User: The target is SKA complex subunit 1 from Clupeocephala.

Target sequence: MRQARTVWTVSRPLGTSKSPAGTSSRRWFITTREFEGIPQYMKGRVSYEQLNAAVSSMNAAATAKYKIFHQPVKGLSNHARKLHQRFKDQETKETKGQFFVVEEDIREFTQMKVDKRFQGILTMLRHCQRLRELRGGGLTRYLFL

Starting minibinder: SNLDEKIERIMRKVAEKAKKKPPEIREKYERVLELARRVKAAKTREERERLIKEAEELADEILKMGDDINGYRLLLYLIALLQVLDEMQ

A model of the two together, with the target as the first chain:
């Protein structure tokens, strides 16, 4: 069984490491070699820069989600408390110890439109083994690898 | 570039949100904007990463103060764009 990797390289939601978060090699960007290896039919008109902007946006969404999720509820605004409850409700046994987002999180925390281009980006990120899909209970969860 | 234009647009949105905040929170928003400007002007990756880390810490402080989540997510989006800028240098 393989431990899922975090979007923010050396940071983890369950275990706090003293690893510095600031090293440039720690970002989960797609390399030029990886991008060149994505079949052209998957890429369509998506550029290397656009794909990595999407990676950064998804990293930000997960960061925002889990920062809120790990805060004491008392310190949260009313909106953030509602989000915290949703995050708790969406946890499953399969997601314990894992970073994941759902489509609603993408809408909440990013400027990305959830459309056909977004689906193509998800396909490429799955191809590059950055994400894994879990389907259950009428919900699709995107686990960060 | 498209990235520079996007960063400028988001910085303007952050500035507009900052105007509506109580002074203590507004000061932190304005500090993040100053850090963003410095990231754009920085000559080294080391300087950019230090500035980005400081911005992340300020965003965390704003969250802990119970500020509006809409502002927090906008700050994180700005920081994410700055991280892309740093990576693509």
């Amino acid at each position: 069984m393989r431990q899922a990797r975090t979007v923010w390289t050396v940071s983890r939601p369950l275990g706090t490491s003293k690893s510095p978060a600031g090293t440039s090699s720690r970002r989960w960007f797609i390399t030029t070699r990886e991008f060149e290896g994505i079949p052209q039919y998957m890429k369509g008109r998506v550029s290397y820069e656009q794909l990595n902007a999407a990676v950064s946006s998804m990293n930000a969404a997960a960061t925002a989600k889990y920062k809120i999720f790990h805060q004491p509820v008392k310190g949260l605004s009313n909106h953030a408390r509602k989000l915290h409850q949703r995050f708790k409700d969406q946890e499953t046994k399969e997601t314990k110890g894992q970073f994941f987002v759902v489509e609603e999180d993408i809408r909440e925390f990013t400027q990305m439109k959830v459309d056909k281009r977004f689906q193509g980006i998800l396909t490429m990120l799955r191809h590059c083994q950055r994400l894994r899909e879990l389907r259950g209970g009428g919900l699709t969860r995107y686990l960060f690898l | 570039s498209n990235l520079d234009e996007k960063i400028e647009r988001i910085m303007r949105k952050v500035a507009e949100k900052a105007k509506k905040k109580p002074p203590e929170i507004r000061e932190k928003y304005e500090r993040v904007l100053e850090l963003a400007r410095r990231v754009k002007a920085a000559k080294t990756r080391e300087e950019r990463e230090r500035l980005i880390k400081e911005a992340e810490e300020l965003a965390d402080e704003i969250l802990k103060m119970g500020d509006d989540i809409n502002g927090y997510r906008l700050l994180l989006y700005l920081i994410a764009l700055l991280q892309v800028l740093d990576e693509m240098q």

Advisor: Every structure and binding outcome here is a computed prediction, not a laboratory measurement.

User: Quick check on A to L at binder position 80: gain, loss, or wash?

Advisor: A predicted loss. In the binder's fourth helix, A80 sits against target S56 and hydrogen-bonds to it through the backbone. With leucine, no reliable binding arrangement emerges, suggesting there is little room here.

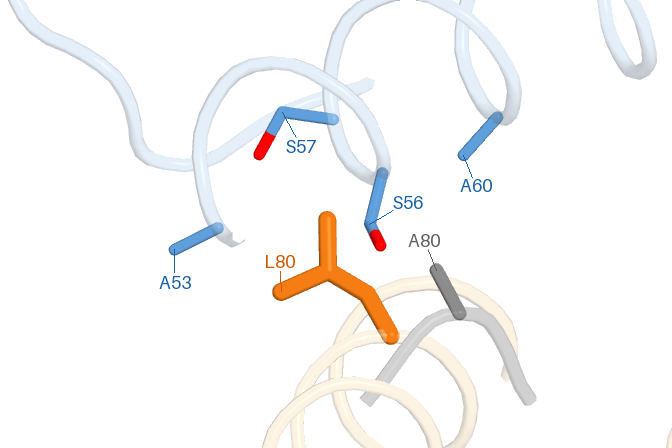
A to L at position 80, with the old side chain gray, the new one orange, and target A53, S56, S57 and A60 blue. Throughout, dashed lines are the polar contacts of just the one model drawn; the text follows the consensus of the predictions, so the two can differ.

User: Imagine the starting design with D to E at position 60 and Y to F at position 77. How does its affinity compare?

Advisor: Predicted affinity is lower. Binder D60, in helix 3, forms a salt bridge with target K67, while Y77, in helix 4, rests against target Q111. The variant's placement is uncertain, and neither swap can be singled out.

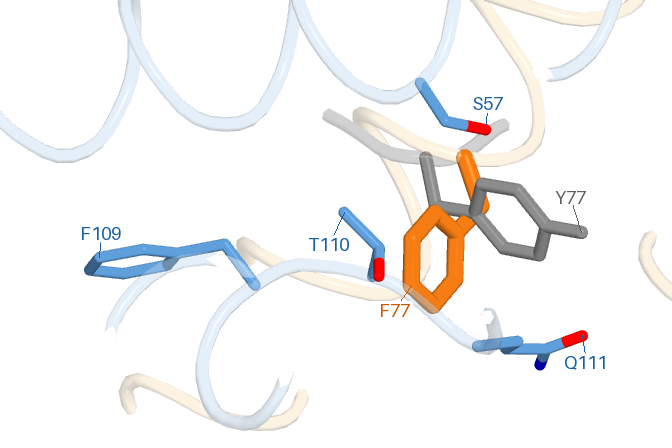
Y to F at position 77, near target S57, F109, T110 and Q111.

User: Does E to V at position 87 make a better or worse binder?

Advisor: A better one, as predicted, so it becomes the current lead. Valine keeps this helix 4 position's contact with target F29, and binder M88 trades target N52 for target E49. A nonpolar side chain probably suits the aromatic ring better than a charged one.

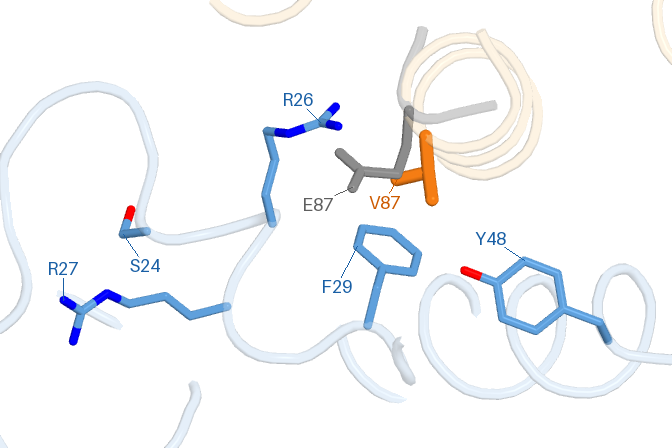
E to V at position 87, near target R26, R27, F29 and Y48.

User: Would E to D at position 5 be preferred over the current lead?

Advisor: No, neither is predicted to bind better, so E5 stays. This helix 1 position makes no lasting target contact with either acid.

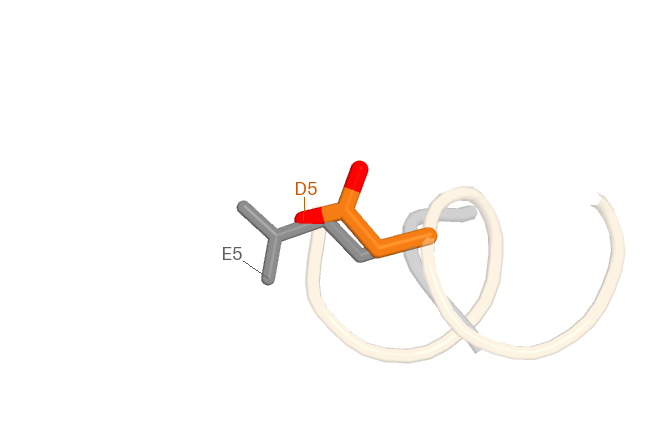
E to D at position 5, with no target residue close enough to draw.

User: I to E at position 69: gain, loss, or wash?

Advisor: A large predicted loss. Binder I69, in helix 4, nestles against target I68 and A80, and the glutamate design has no dependable bound position. Burying a charge against those nonpolar residues is probably costly.

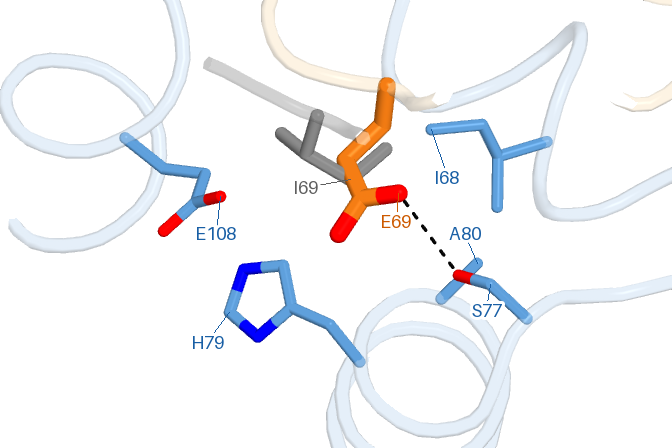
I to E at position 69, near target I68, H79 and A80.

User: Suppose a design differs from the current lead only by L to Y at position 63 and Y to T at position 72. How does affinity compare?

Advisor: It is predicted to be far lower. Binder L63, in helix 3, lies against target K67 and Q71, and Y72, in helix 4, covers target A64. The new complex is uncertain. Crowding at 63 or a gap at 72 could each contribute.

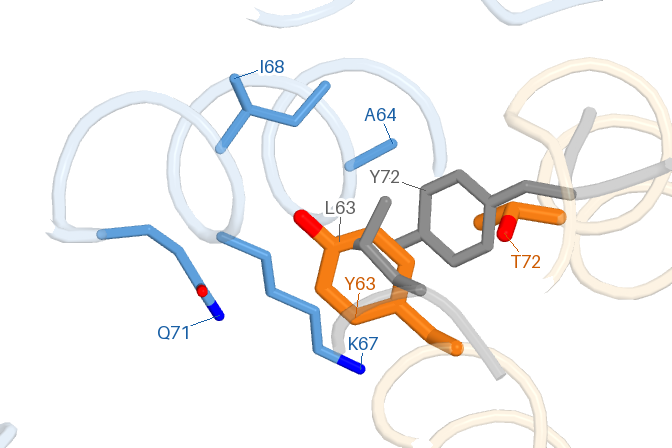
L to Y at position 63 and Y to T at position 72, near target A64, K67, I68 and Q71.

User: Is the binder better or worse with just L to S at position 63?

Advisor: Far worse in the prediction, with no trustworthy placement. Small, polar serine probably cannot replace leucine's packing along the carbon stretches of target K67 and Q71.

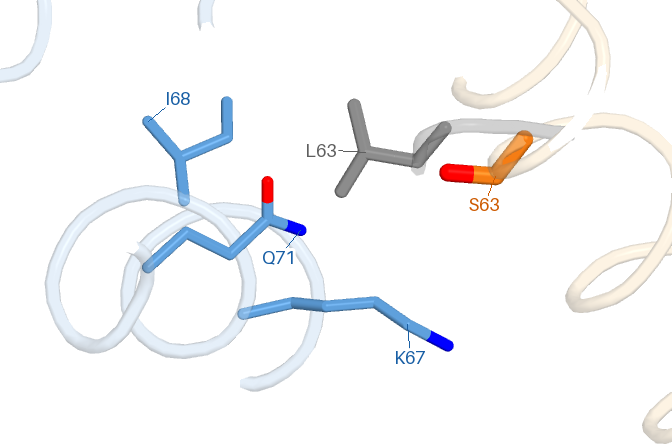
L to S at position 63, near target K67, I68 and Q71.

User: Would I to N at position 69 be preferred for engaging the target?

Advisor: No, the current lead is predicted to bind far better. Isoleucine's contacts with target I68 and A80 give way to an uncertain arrangement. Asparagine is neutral, so charge alone seems unlikely to explain both losses here; the shared problem is probably lost hydrophobic packing.

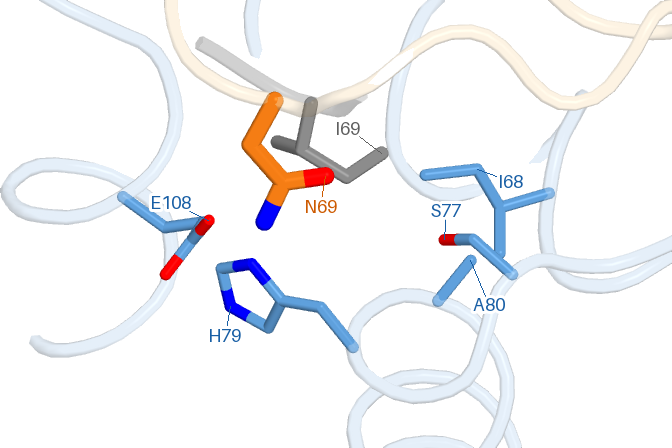
I to N at position 69, overlaid on the earlier design's pose, near target I68, H79 and A80.

User: Quick check on G to N at position 66: gain, loss, or wash?

Advisor: A predicted loss. The binder's loop glycine only grazes target G75, whereas asparagine hydrogen-bonds to that residue's backbone and touches target S77. However, binder L63, I69 and L76 lose contact with target Q71, A80 and A64, respectively. The new bond may not repay that lost packing.

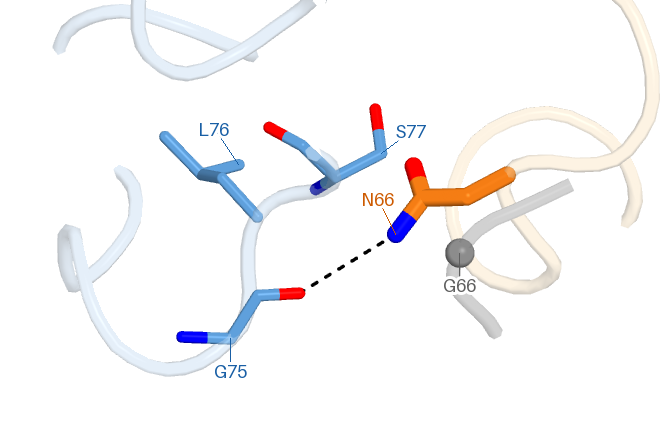
G to N at position 66, near target G75, L76 and S77.

User: Picture the current lead with R to N at position 73. What happens to affinity?

Advisor: It is expected to fall. From helix 4, binder R73 forms a salt bridge with target E108, hydrogen-bonds to its backbone and leans on target F109. Asparagine likely lacks the reach and charge to do this, and the design cannot be placed reliably.

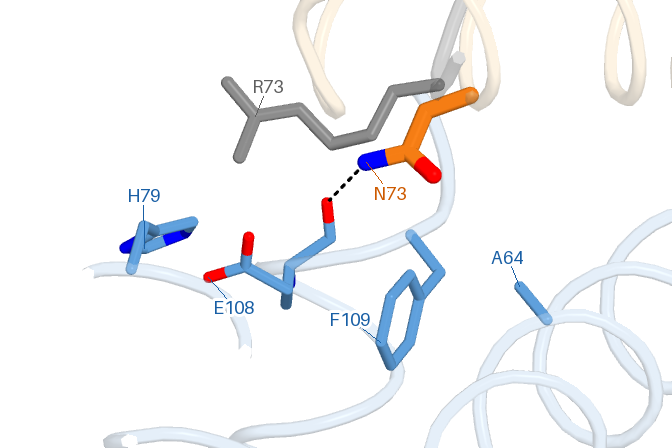
R to N at position 73, near target A64, H79, E108 and F109.

User: Do Y to F at position 77 and Q to M at position 83 make a better or worse binder?

Advisor: A better one by prediction, and both enter the current lead. Binder F77 still touches target Q111. Also in helix 4, position 83 exchanges a hydrogen bond to target S56 for packing against target V10. That hydrophobic contact may help, but the swaps' contributions cannot be separated.

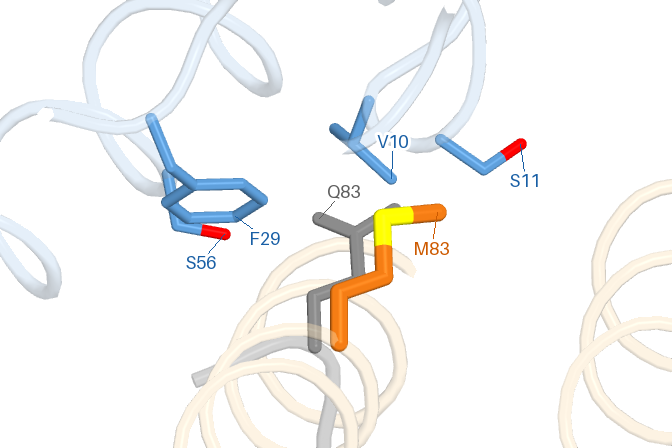
Q to M at position 83, near target V10, S11, F29 and S56.

User: Would F to R at position 77 be preferred over the current lead?

Advisor: Yes, it is predicted to bind far better and becomes the current lead. Both residues lie against target Q111, so the contacts don't explain the gain. Arginine's charge may suit this partly polar area near target E108.

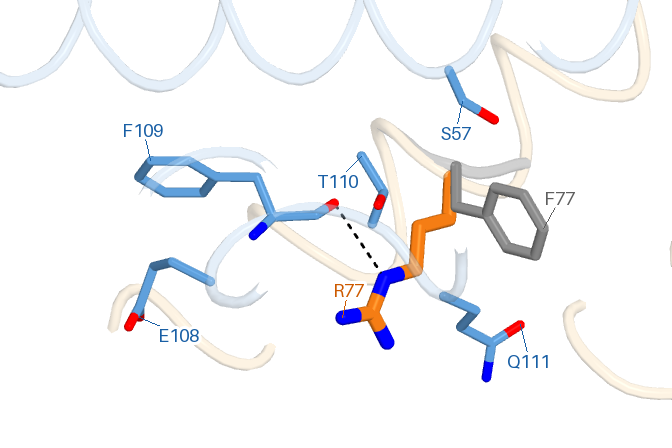
F to R at position 77, near target E108, F109, T110 and Q111.

User: D to E at position 60 on its own: gain, loss, or wash?

Advisor: A predicted wash, so D60 stays. Either acid keeps the packing and salt bridge with target K67, whose flexibility may absorb the extra length. Binder E49 also picks up contact with target R26, without evident benefit.

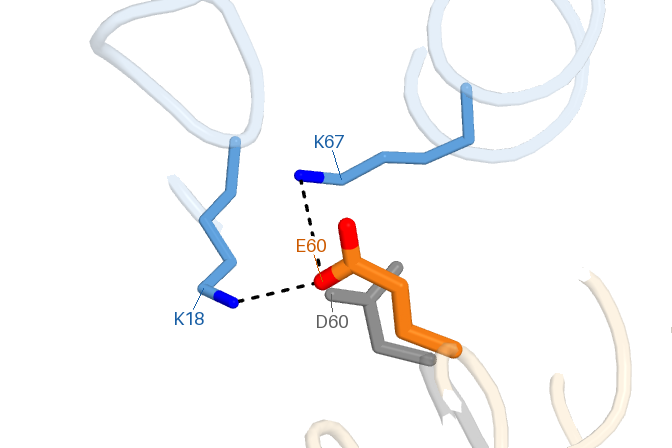
D to E at position 60, near target K18 and K67.

User: Imagine D to E at position 4 with V to E at position 87. How does affinity compare with the current lead?

Advisor: Modelled affinity is lower. Position 4, in helix 1, has no stable target contact either way. Position 87 keeps target F29 but loses target Y48, and binder M83 leaves F29. Binder R77 gains a hydrogen bond to target T110's backbone and M88 regains target N52, apparently without compensating. The earlier single swap points to position 87 as the likelier cause.

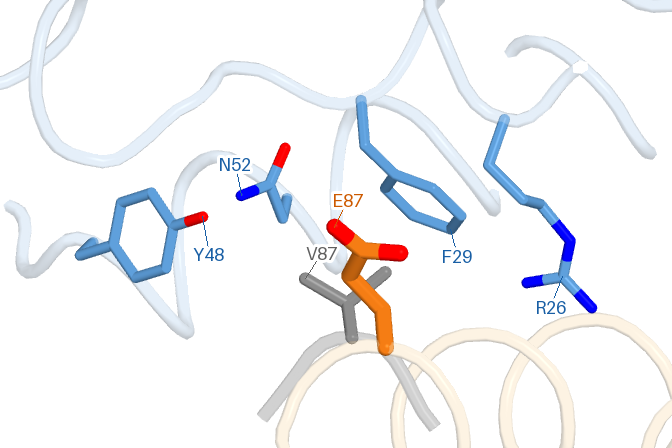
V to E at position 87, near target R26, F29, Y48 and N52.

User: Does V to R at position 87 leave the binder better or worse?

Advisor: Worse, the prediction says. Valine sits against target F29 and Y48. Arginine keeps the F29 contact and hydrogen-bonds to target Y48 and the backbone of target I30, but the binder shifts. With both charges trailing valine, compact nonpolar packing seems preferred.

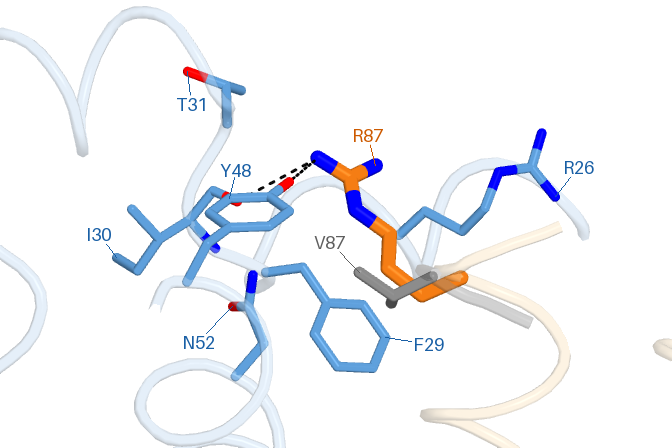
V to R at position 87, near target F29, I30 and Y48.

User: Would a design with L to F at position 63 and R to F at position 77 be preferred?

Advisor: No, the current lead is expected to bind far better. Its L63 meets target K67 and Q71 and its R77 meets target Q111, whereas the variant's contacts are uncertain. Undoing the arginine swap could explain the drop, leaving phenylalanine's effect at 63 unresolved.

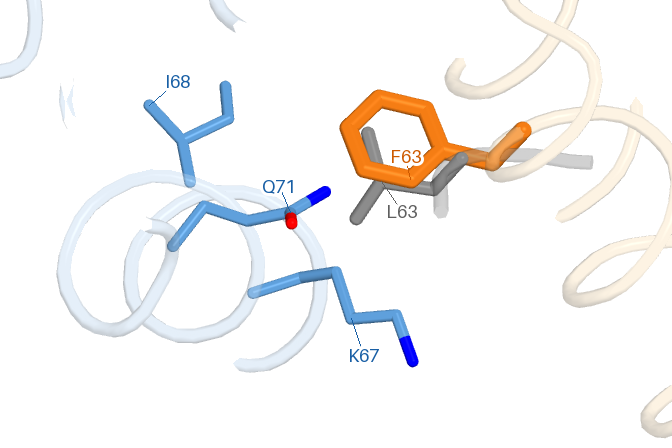
L to F at position 63, near target K67, I68 and Q71.

User: D to E at position 4 with R to F at position 77: gain, loss, or wash?

Advisor: A large predicted loss. Position 4 again makes no persistent contact, and F77 keeps touching target Q111, but the binder moves on the target. Losing arginine is the likely cause, given its large effect alone.

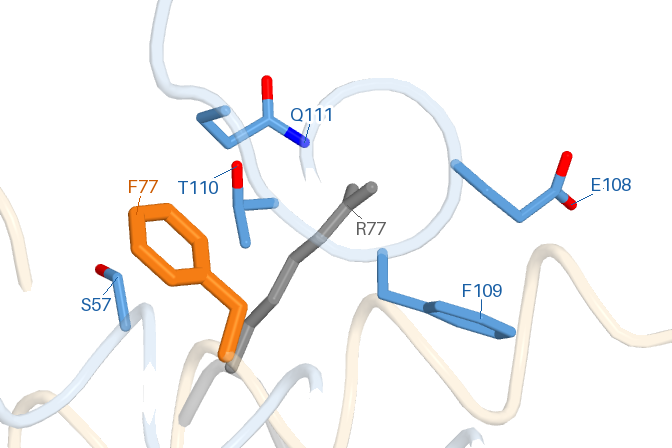
R to F at position 77, near target E108, F109, T110 and Q111.

User: Which design comes out best, and what does this target want?

Advisor: The best carries Y to R at position 77, Q to M at position 83 and E to V at position 87. It is predicted to bind far better than the start, with a confidently modelled interface.

Final sequence: SNLDEKIERIMRKVAEKAKKKPPEIREKYERVLELARRVKAAKTREERERLIKEAEELADEILKMGDDINGYRLLLRLIALLMVLDVMQ

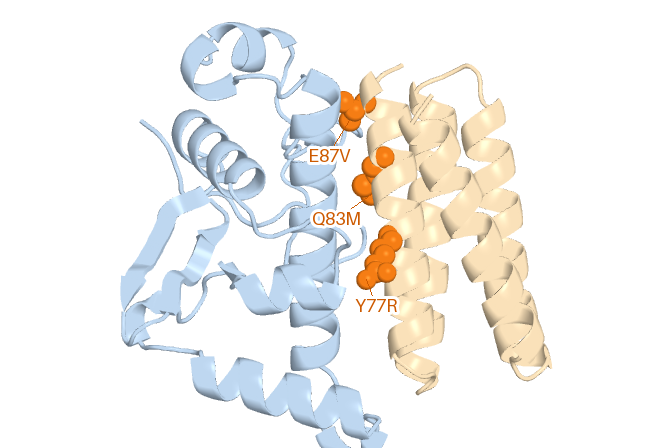
The final complex, with the target pale blue, the binder pale orange and side chains that differ from the start as orange spheres.

The predictions favor an interface carried by binder helix 4, supported by helix 3. They favor hydrophobic L63 against target K67 and Q71, hydrophobic I69 against target I68 and H79, and small A80 against target S56. Binder V87 suits target F29 and Y48, and M83 also meets F29, though its benefit is not isolated. Binder Y72 and L76 cover target A64, V84 meets target A53, and M88 meets target Y48 and E49, but none is varied alone.

For charge, they favor arginine at 73 for target E108 and at 77 beside target Q111, and accept either acid at 60 for target K67. They disfavor serine at 63, polar residues at 69, asparagine at 66 or 73, phenylalanine in place of R77, leucine at 80 and charge at 87, even where a swap adds hydrogen bonds.